The target was a bacterial RraA family protein: MESKINLPAPLLPDSIIQRAKALGSALLADGMKDLGVENDGAMSRDINPVDIYMRVVGTAFTLETENGDNLPIHLSMKLLSEGYVMVIDGKGFSGAAYFGDLIARQARAVGAAAMIVDGCVRDRDELTEMGYPVFAAGFMQRGPVKKNPGRVNCPITCGGVRVNPGDLVVGDADGVTVVPREKIEEALAAAEKKDAYEVERREKIQAYTHAKVSGGKLFNLSPAWVDKQLVGLGIKL

The starting binder was a nanobody of 113 residues: DVQLQASGGGSVQAGGSLRLSCVASQNIQTLFFVGWYRQVPGSQRERVALIMNNRISYAGSVEGRFTISRDNAKNSIYLQMNNLKPEDSAVYYCRANDNGNYWGQGTQVTVSS

The site combined a strand carrying target Val56 and Val57, a loop carrying Tyr53 and Arg55, and charged helical residues including Lys21, Asp195 and Arg202. All three of the nanobody's binding loops, CDR1 to CDR3, reached it. Numbering is sequential along each chain, and both chains have an Arg55.

Every structure and outcome here reflects a computed view of the interface, not a laboratory measurement. Each design was compared with its parent sequence, the best one up to that point.

## Design 1: Phe32→Val

In the prediction, Phe32→Val seemed to hurt binding. Phe32, in CDR1, had rested against target Lys21, Arg55, Val56 and Val57, whereas the valine design could not be placed reliably. Valine is hydrophobic too, but was probably too short to span that surface.

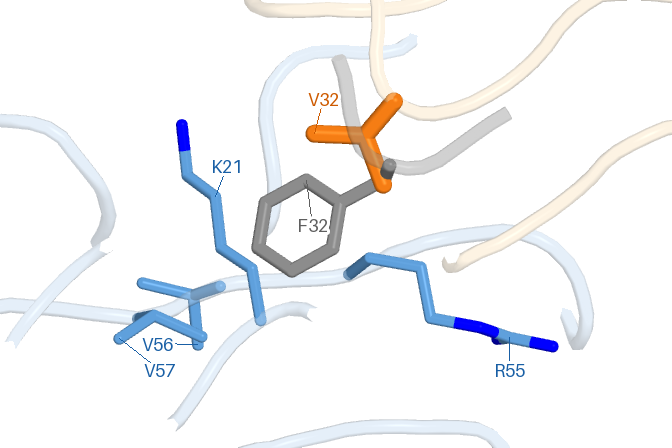
Phe32→Val beside target Lys21, Arg55, Val56 and Val57, with the old side chain gray, the new one orange and target residues blue. The close-ups each come from a single predicted structure, whose polar contacts are dashed; some don't hold up in repeat predictions, and the text doesn't count them.

## Design 2: Met52→Glu

Grafting Met52→Glu onto the parent sequence greatly improved its predicted grip. In CDR2, methionine had only grazed target Arg55, but glutamate formed a salt bridge with it, a likely source of the gain. Binder Phe33 also settled against that arginine, while binder Asn54 hydrogen-bonded to target Asp195 and touched Val199. Binder Arg55 lost its salt bridge to target Asp195. The change was carried forward.

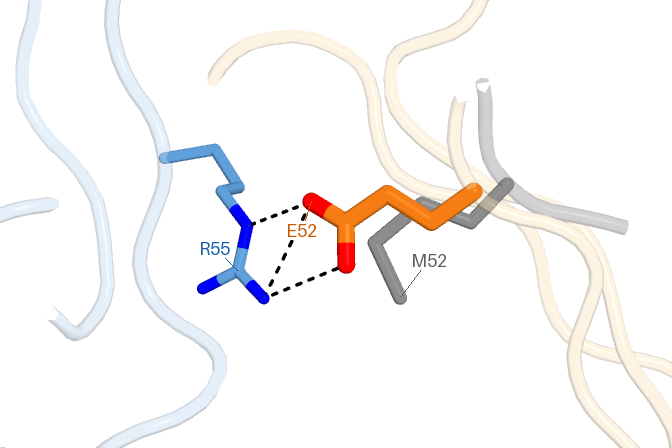
Met52→Glu beside target Arg55.

## Design 3: Phe32→Ala

The binder bearing Phe32→Ala was predicted to stick far worse than the parent sequence. A lone methyl group replaced the ring that had covered the target's two valines and neighbouring basic residues, and no dependable binding arrangement emerged.

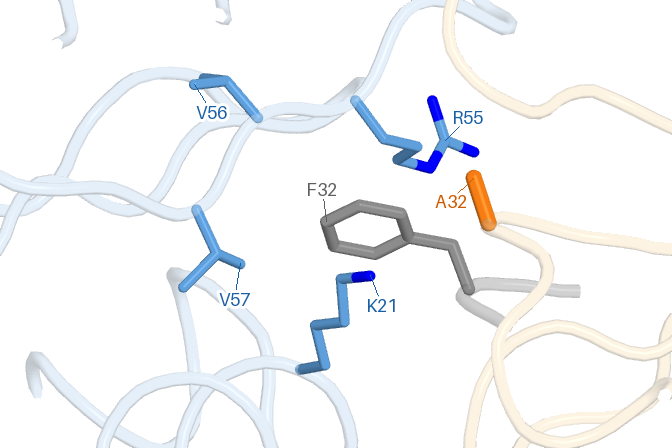
Phe32→Ala beside target Lys21, Arg55, Val56 and Val57.

## Design 4: Phe32→Asn

Phe32→Asn appeared to hurt modelled binding badly. Again the ring's contacts gave way to an uncertain placement. A small polar amide was presumably a poor partner for valines and for the hydrocarbon stems of lysine and arginine.

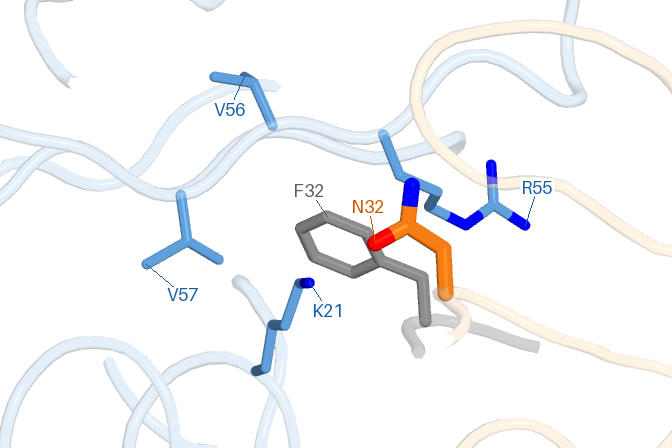
Phe32→Asn beside target Lys21, Arg55, Val56 and Val57.

## Design 5: Arg95→Tyr

Introducing Arg95→Tyr left the predicted grip about the same. Arg95, in CDR3, had leaned on target Tyr53; the new tyrosine found no stable partner. Binder Arg47 instead packed against and hydrogen-bonded to target Tyr53, and binder Asn53 bonded to the backbone of target Lys21. CDR2 lost contacts with target Asp195, Val199 and Arg202, so gains and losses may have cancelled. Arg95 stayed.

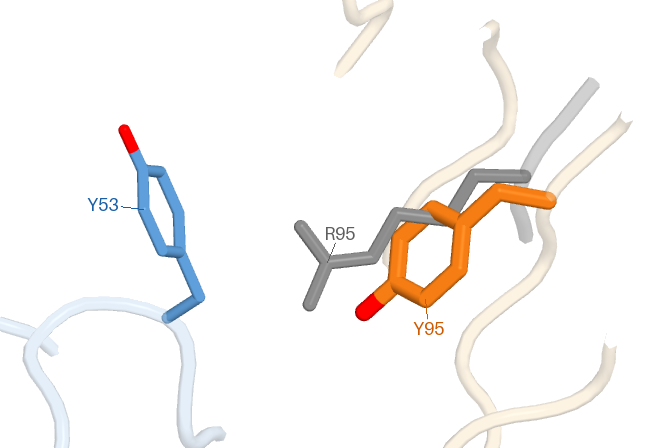
Arg95→Tyr beside target Tyr53.

## Design 6: Arg95→Asn

With Arg95→Asn, the binder was expected to stick about as well as the parent sequence. Position 95 again let go of target Tyr53, and binder Asn97 lost its hydrogen bond to that residue's backbone. Binder Arg47 stepped in as before, which may explain why both replacements were tolerated. The change was not kept.

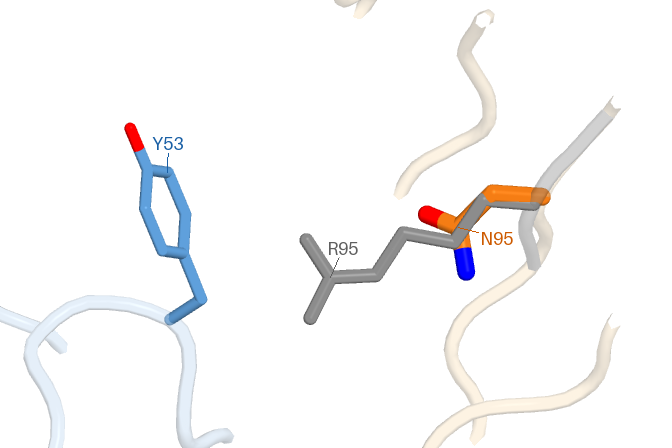
Arg95→Asn beside target Tyr53.

## Design 7: Phe32→Met

The computed verdict on Phe32→Met was a large loss of binding. Methionine reached the same target residues as phenylalanine, but binder Asn54 lost its hold on target Asp195 and Val199, and binder Asn97 its bond to target Tyr53. Binder Arg55 regained its salt bridge to target Asp195, and binder Asn101 touched target Gly131. A flexible chain may have seated the loops less well than a flat, rigid ring.

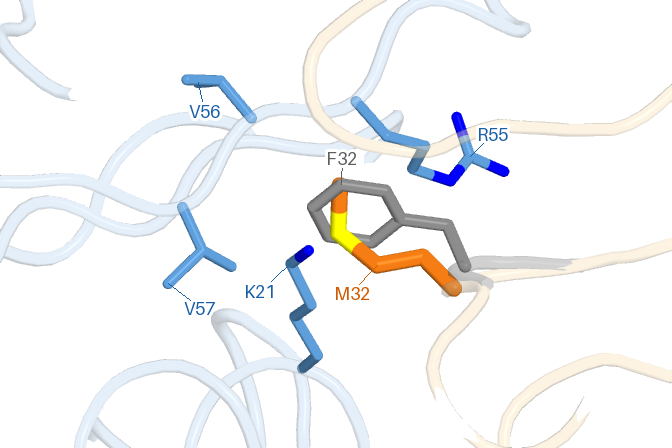
Phe32→Met beside target Lys21, Arg55, Val56 and Val57.

## Design 8: Asn53→Gly

Placing Asn53→Gly in the parent sequence improved its modelled grip. This CDR2 asparagine had rested on target Ala22, which glycine only brushed, so the contacts did not explain the gain. Glycine's backbone freedom may have eased the loop's fit. The change was carried forward.

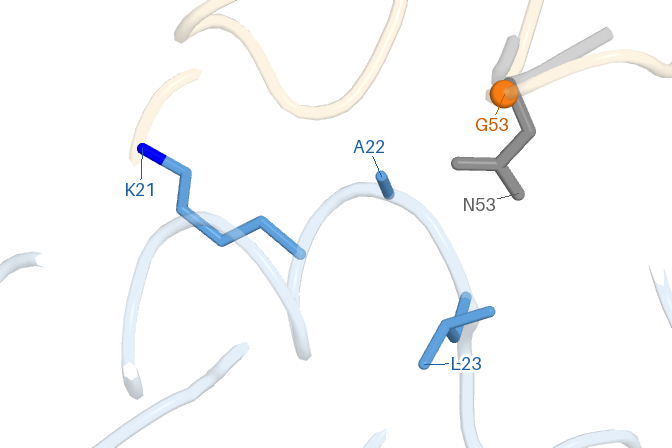
Asn53→Gly beside target Lys21, Ala22 and Leu23.

## Design 9: Glu52→Met

The binder carrying Glu52→Met was predicted to hold far more weakly than the parent sequence. This reversal traded packing and a salt bridge with target Arg55 for a glancing contact. It also removed a negative charge near target Asp172, but the attraction to arginine apparently mattered more than that repulsion. Glu52 stayed.

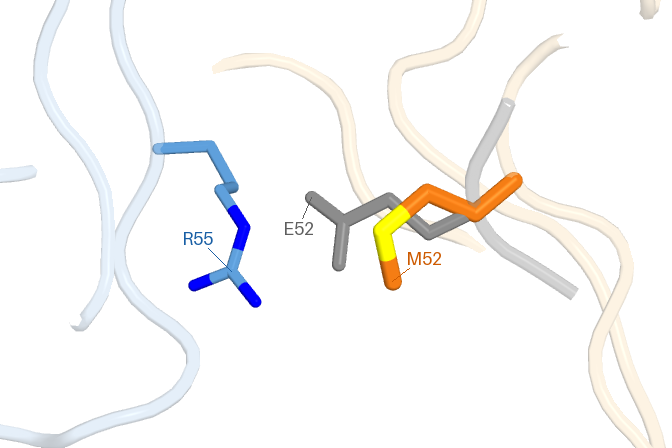
Glu52→Met beside target Arg55.

## Design 10: Asn99→Tyr

Asn99→Tyr seemed to help binding in the prediction. In CDR3, asparagine had merely skimmed target Arg55, Val56, Val57, Ala113 and Pro133. Tyrosine packed against the valines, alanine and proline, and hydrogen-bonded to the Val57 backbone. A large ring with a polar tip plausibly suited a nonpolar patch with an accessible backbone group. The change joined the parent sequence.

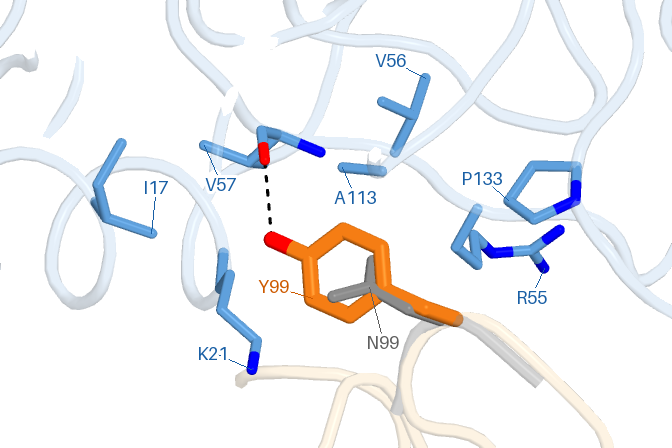
Asn99→Tyr among target residues including Val56, Val57, Ala113 and Pro133.

## Design 11: Tyr99→Gln

Grafting Tyr99→Gln onto the parent sequence loosened its predicted grip. Glutamine kept the backbone hydrogen bond and still lay against target Val56 and Pro133, but no longer packed against Val57 or Ala113. This suggested that tyrosine's broader nonpolar coverage mattered beyond the hydrogen bond, and Tyr99 stayed.

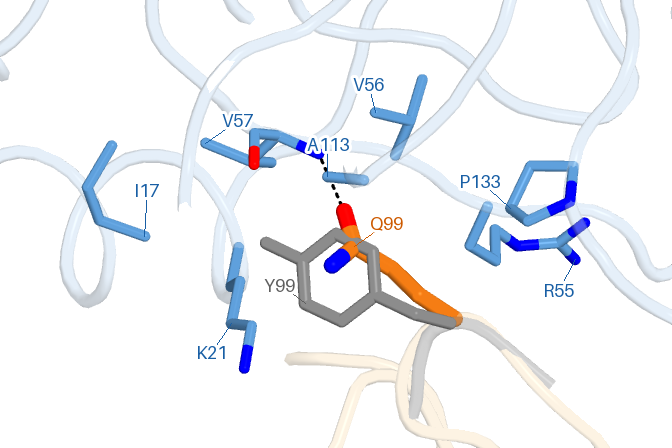
Tyr99→Gln among target residues including Val56, Val57, Ala113 and Pro133.

## Design 12: Asp98→Asn

The binder bearing Asp98→Asn was computed to stick about as well as the parent sequence. The salt bridge from CDR3 to target Lys21 became a hydrogen bond, so a neutral polar group of similar shape seemed sufficient. The parent sequence kept Asp98.

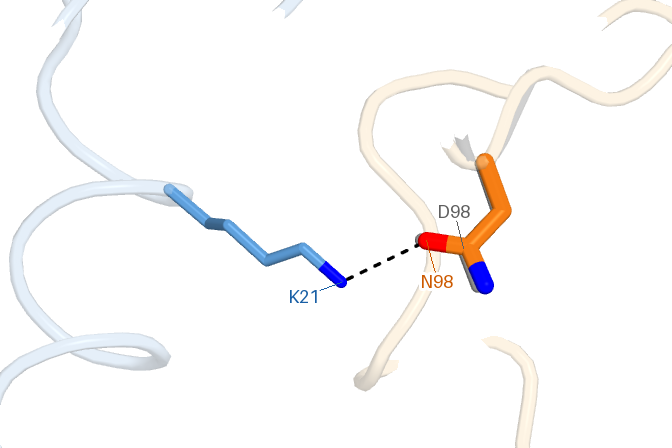
Asp98→Asn beside target Lys21.

## Design 13: Asp98→Gly

Asp98→Gly looked very damaging to predicted binding. The link from position 98 to target Lys21 vanished, binder Thr30 came away from target Gln18, and binder Tyr99 lost its packing against target Val57 and Pro133. Taken with the asparagine result, this suggested that a side chain holding the lysine also steadied nearby contacts, although glycine's flexibility could have contributed. The change was dropped.

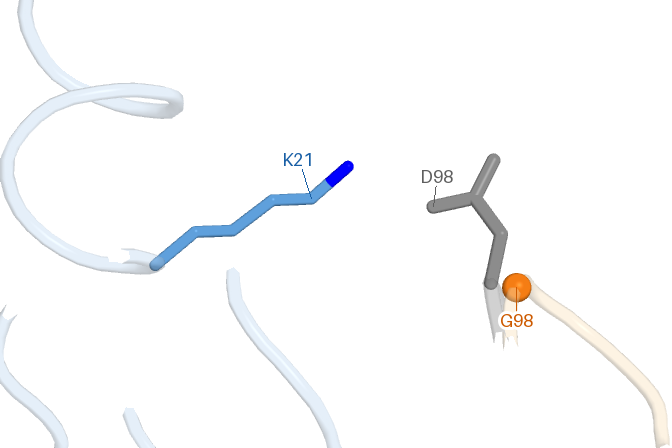
Asp98→Gly beside target Lys21.

## Design 14: Phe32→Gly

Introducing Phe32→Gly greatly loosened the modelled grip. No side chain remained to lie against target Lys21, Arg55, Val56 and Val57, and the placement was unreliable. The improvements in CDR2 and CDR3 apparently could not make up for the missing ring.

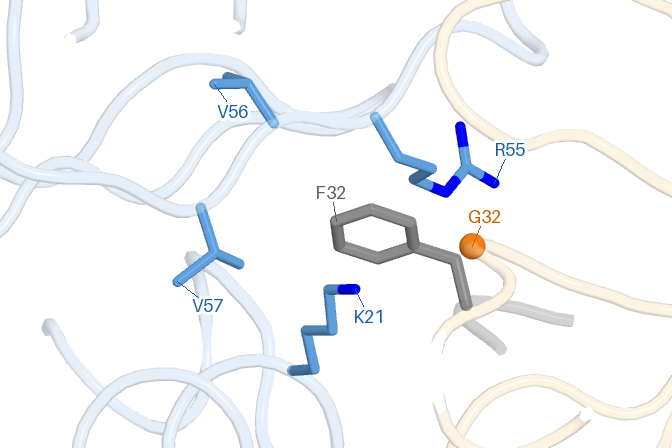
Phe32→Gly beside target Lys21, Arg55, Val56 and Val57.

## Design 15: Asn97→Gln

With Asn97→Gln, the binder was predicted to stick less well than the parent sequence. Both CDR3 amides hydrogen-bonded to the backbone of target Tyr53, but with glutamine, binder Tyr99 stopped packing against target Val57. The extra methylene may have nudged the loop out of position. Asn97 stayed.

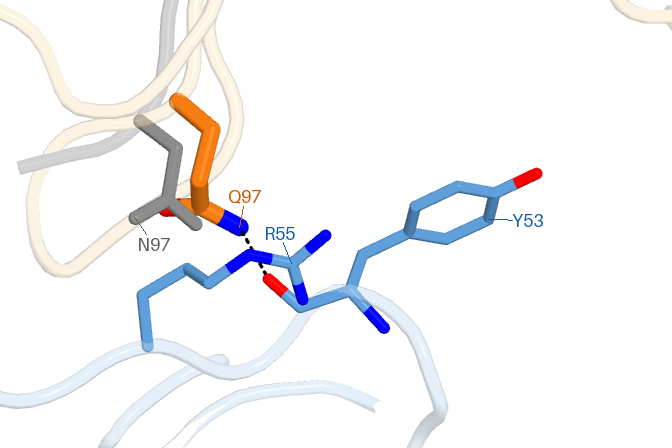
Asn97→Gln beside target Tyr53 and Arg55.

## The resulting binder

The best design overall was Design 10, carrying Met52→Glu + Asn53→Gly + Asn99→Tyr. It was predicted to bind far better than the starting nanobody, and its interface was modelled with confidence.

Its sequence was: DVQLQASGGGSVQAGGSLRLSCVASQNIQTLFFVGWYRQVPGSQRERVALIEGNRISYAGSVEGRFTISRDNAKNSIYLQMNNLKPEDSAVYYCRANDYGNYWGQGTQVTVSS

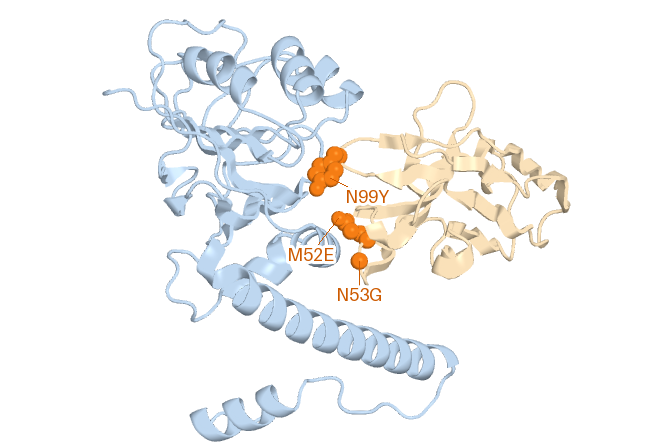
The final complex, with the target pale blue, the binder pale orange and side chains that differ from the start as orange spheres.

## What this target wanted

The predictions favored aromatic rings at two binder positions: Phe32 against target Lys21, Arg55, Val56 and Val57, and Tyr99 against those valines, Ala113 and Pro133. Around them, they favored glutamate at binder position 52 to pair with target Arg55, glycine at 53, the short amide of asparagine at 97 for the target Tyr53 backbone, and aspartate or asparagine at 98 to hold target Lys21. Binder position 95 tolerated both replacements tried.

The changes to avoid in the binder, by the same predictions, were smaller or more flexible substitutes for Phe32, methionine at 52, glutamine at 97 or 99, and glycine at 98.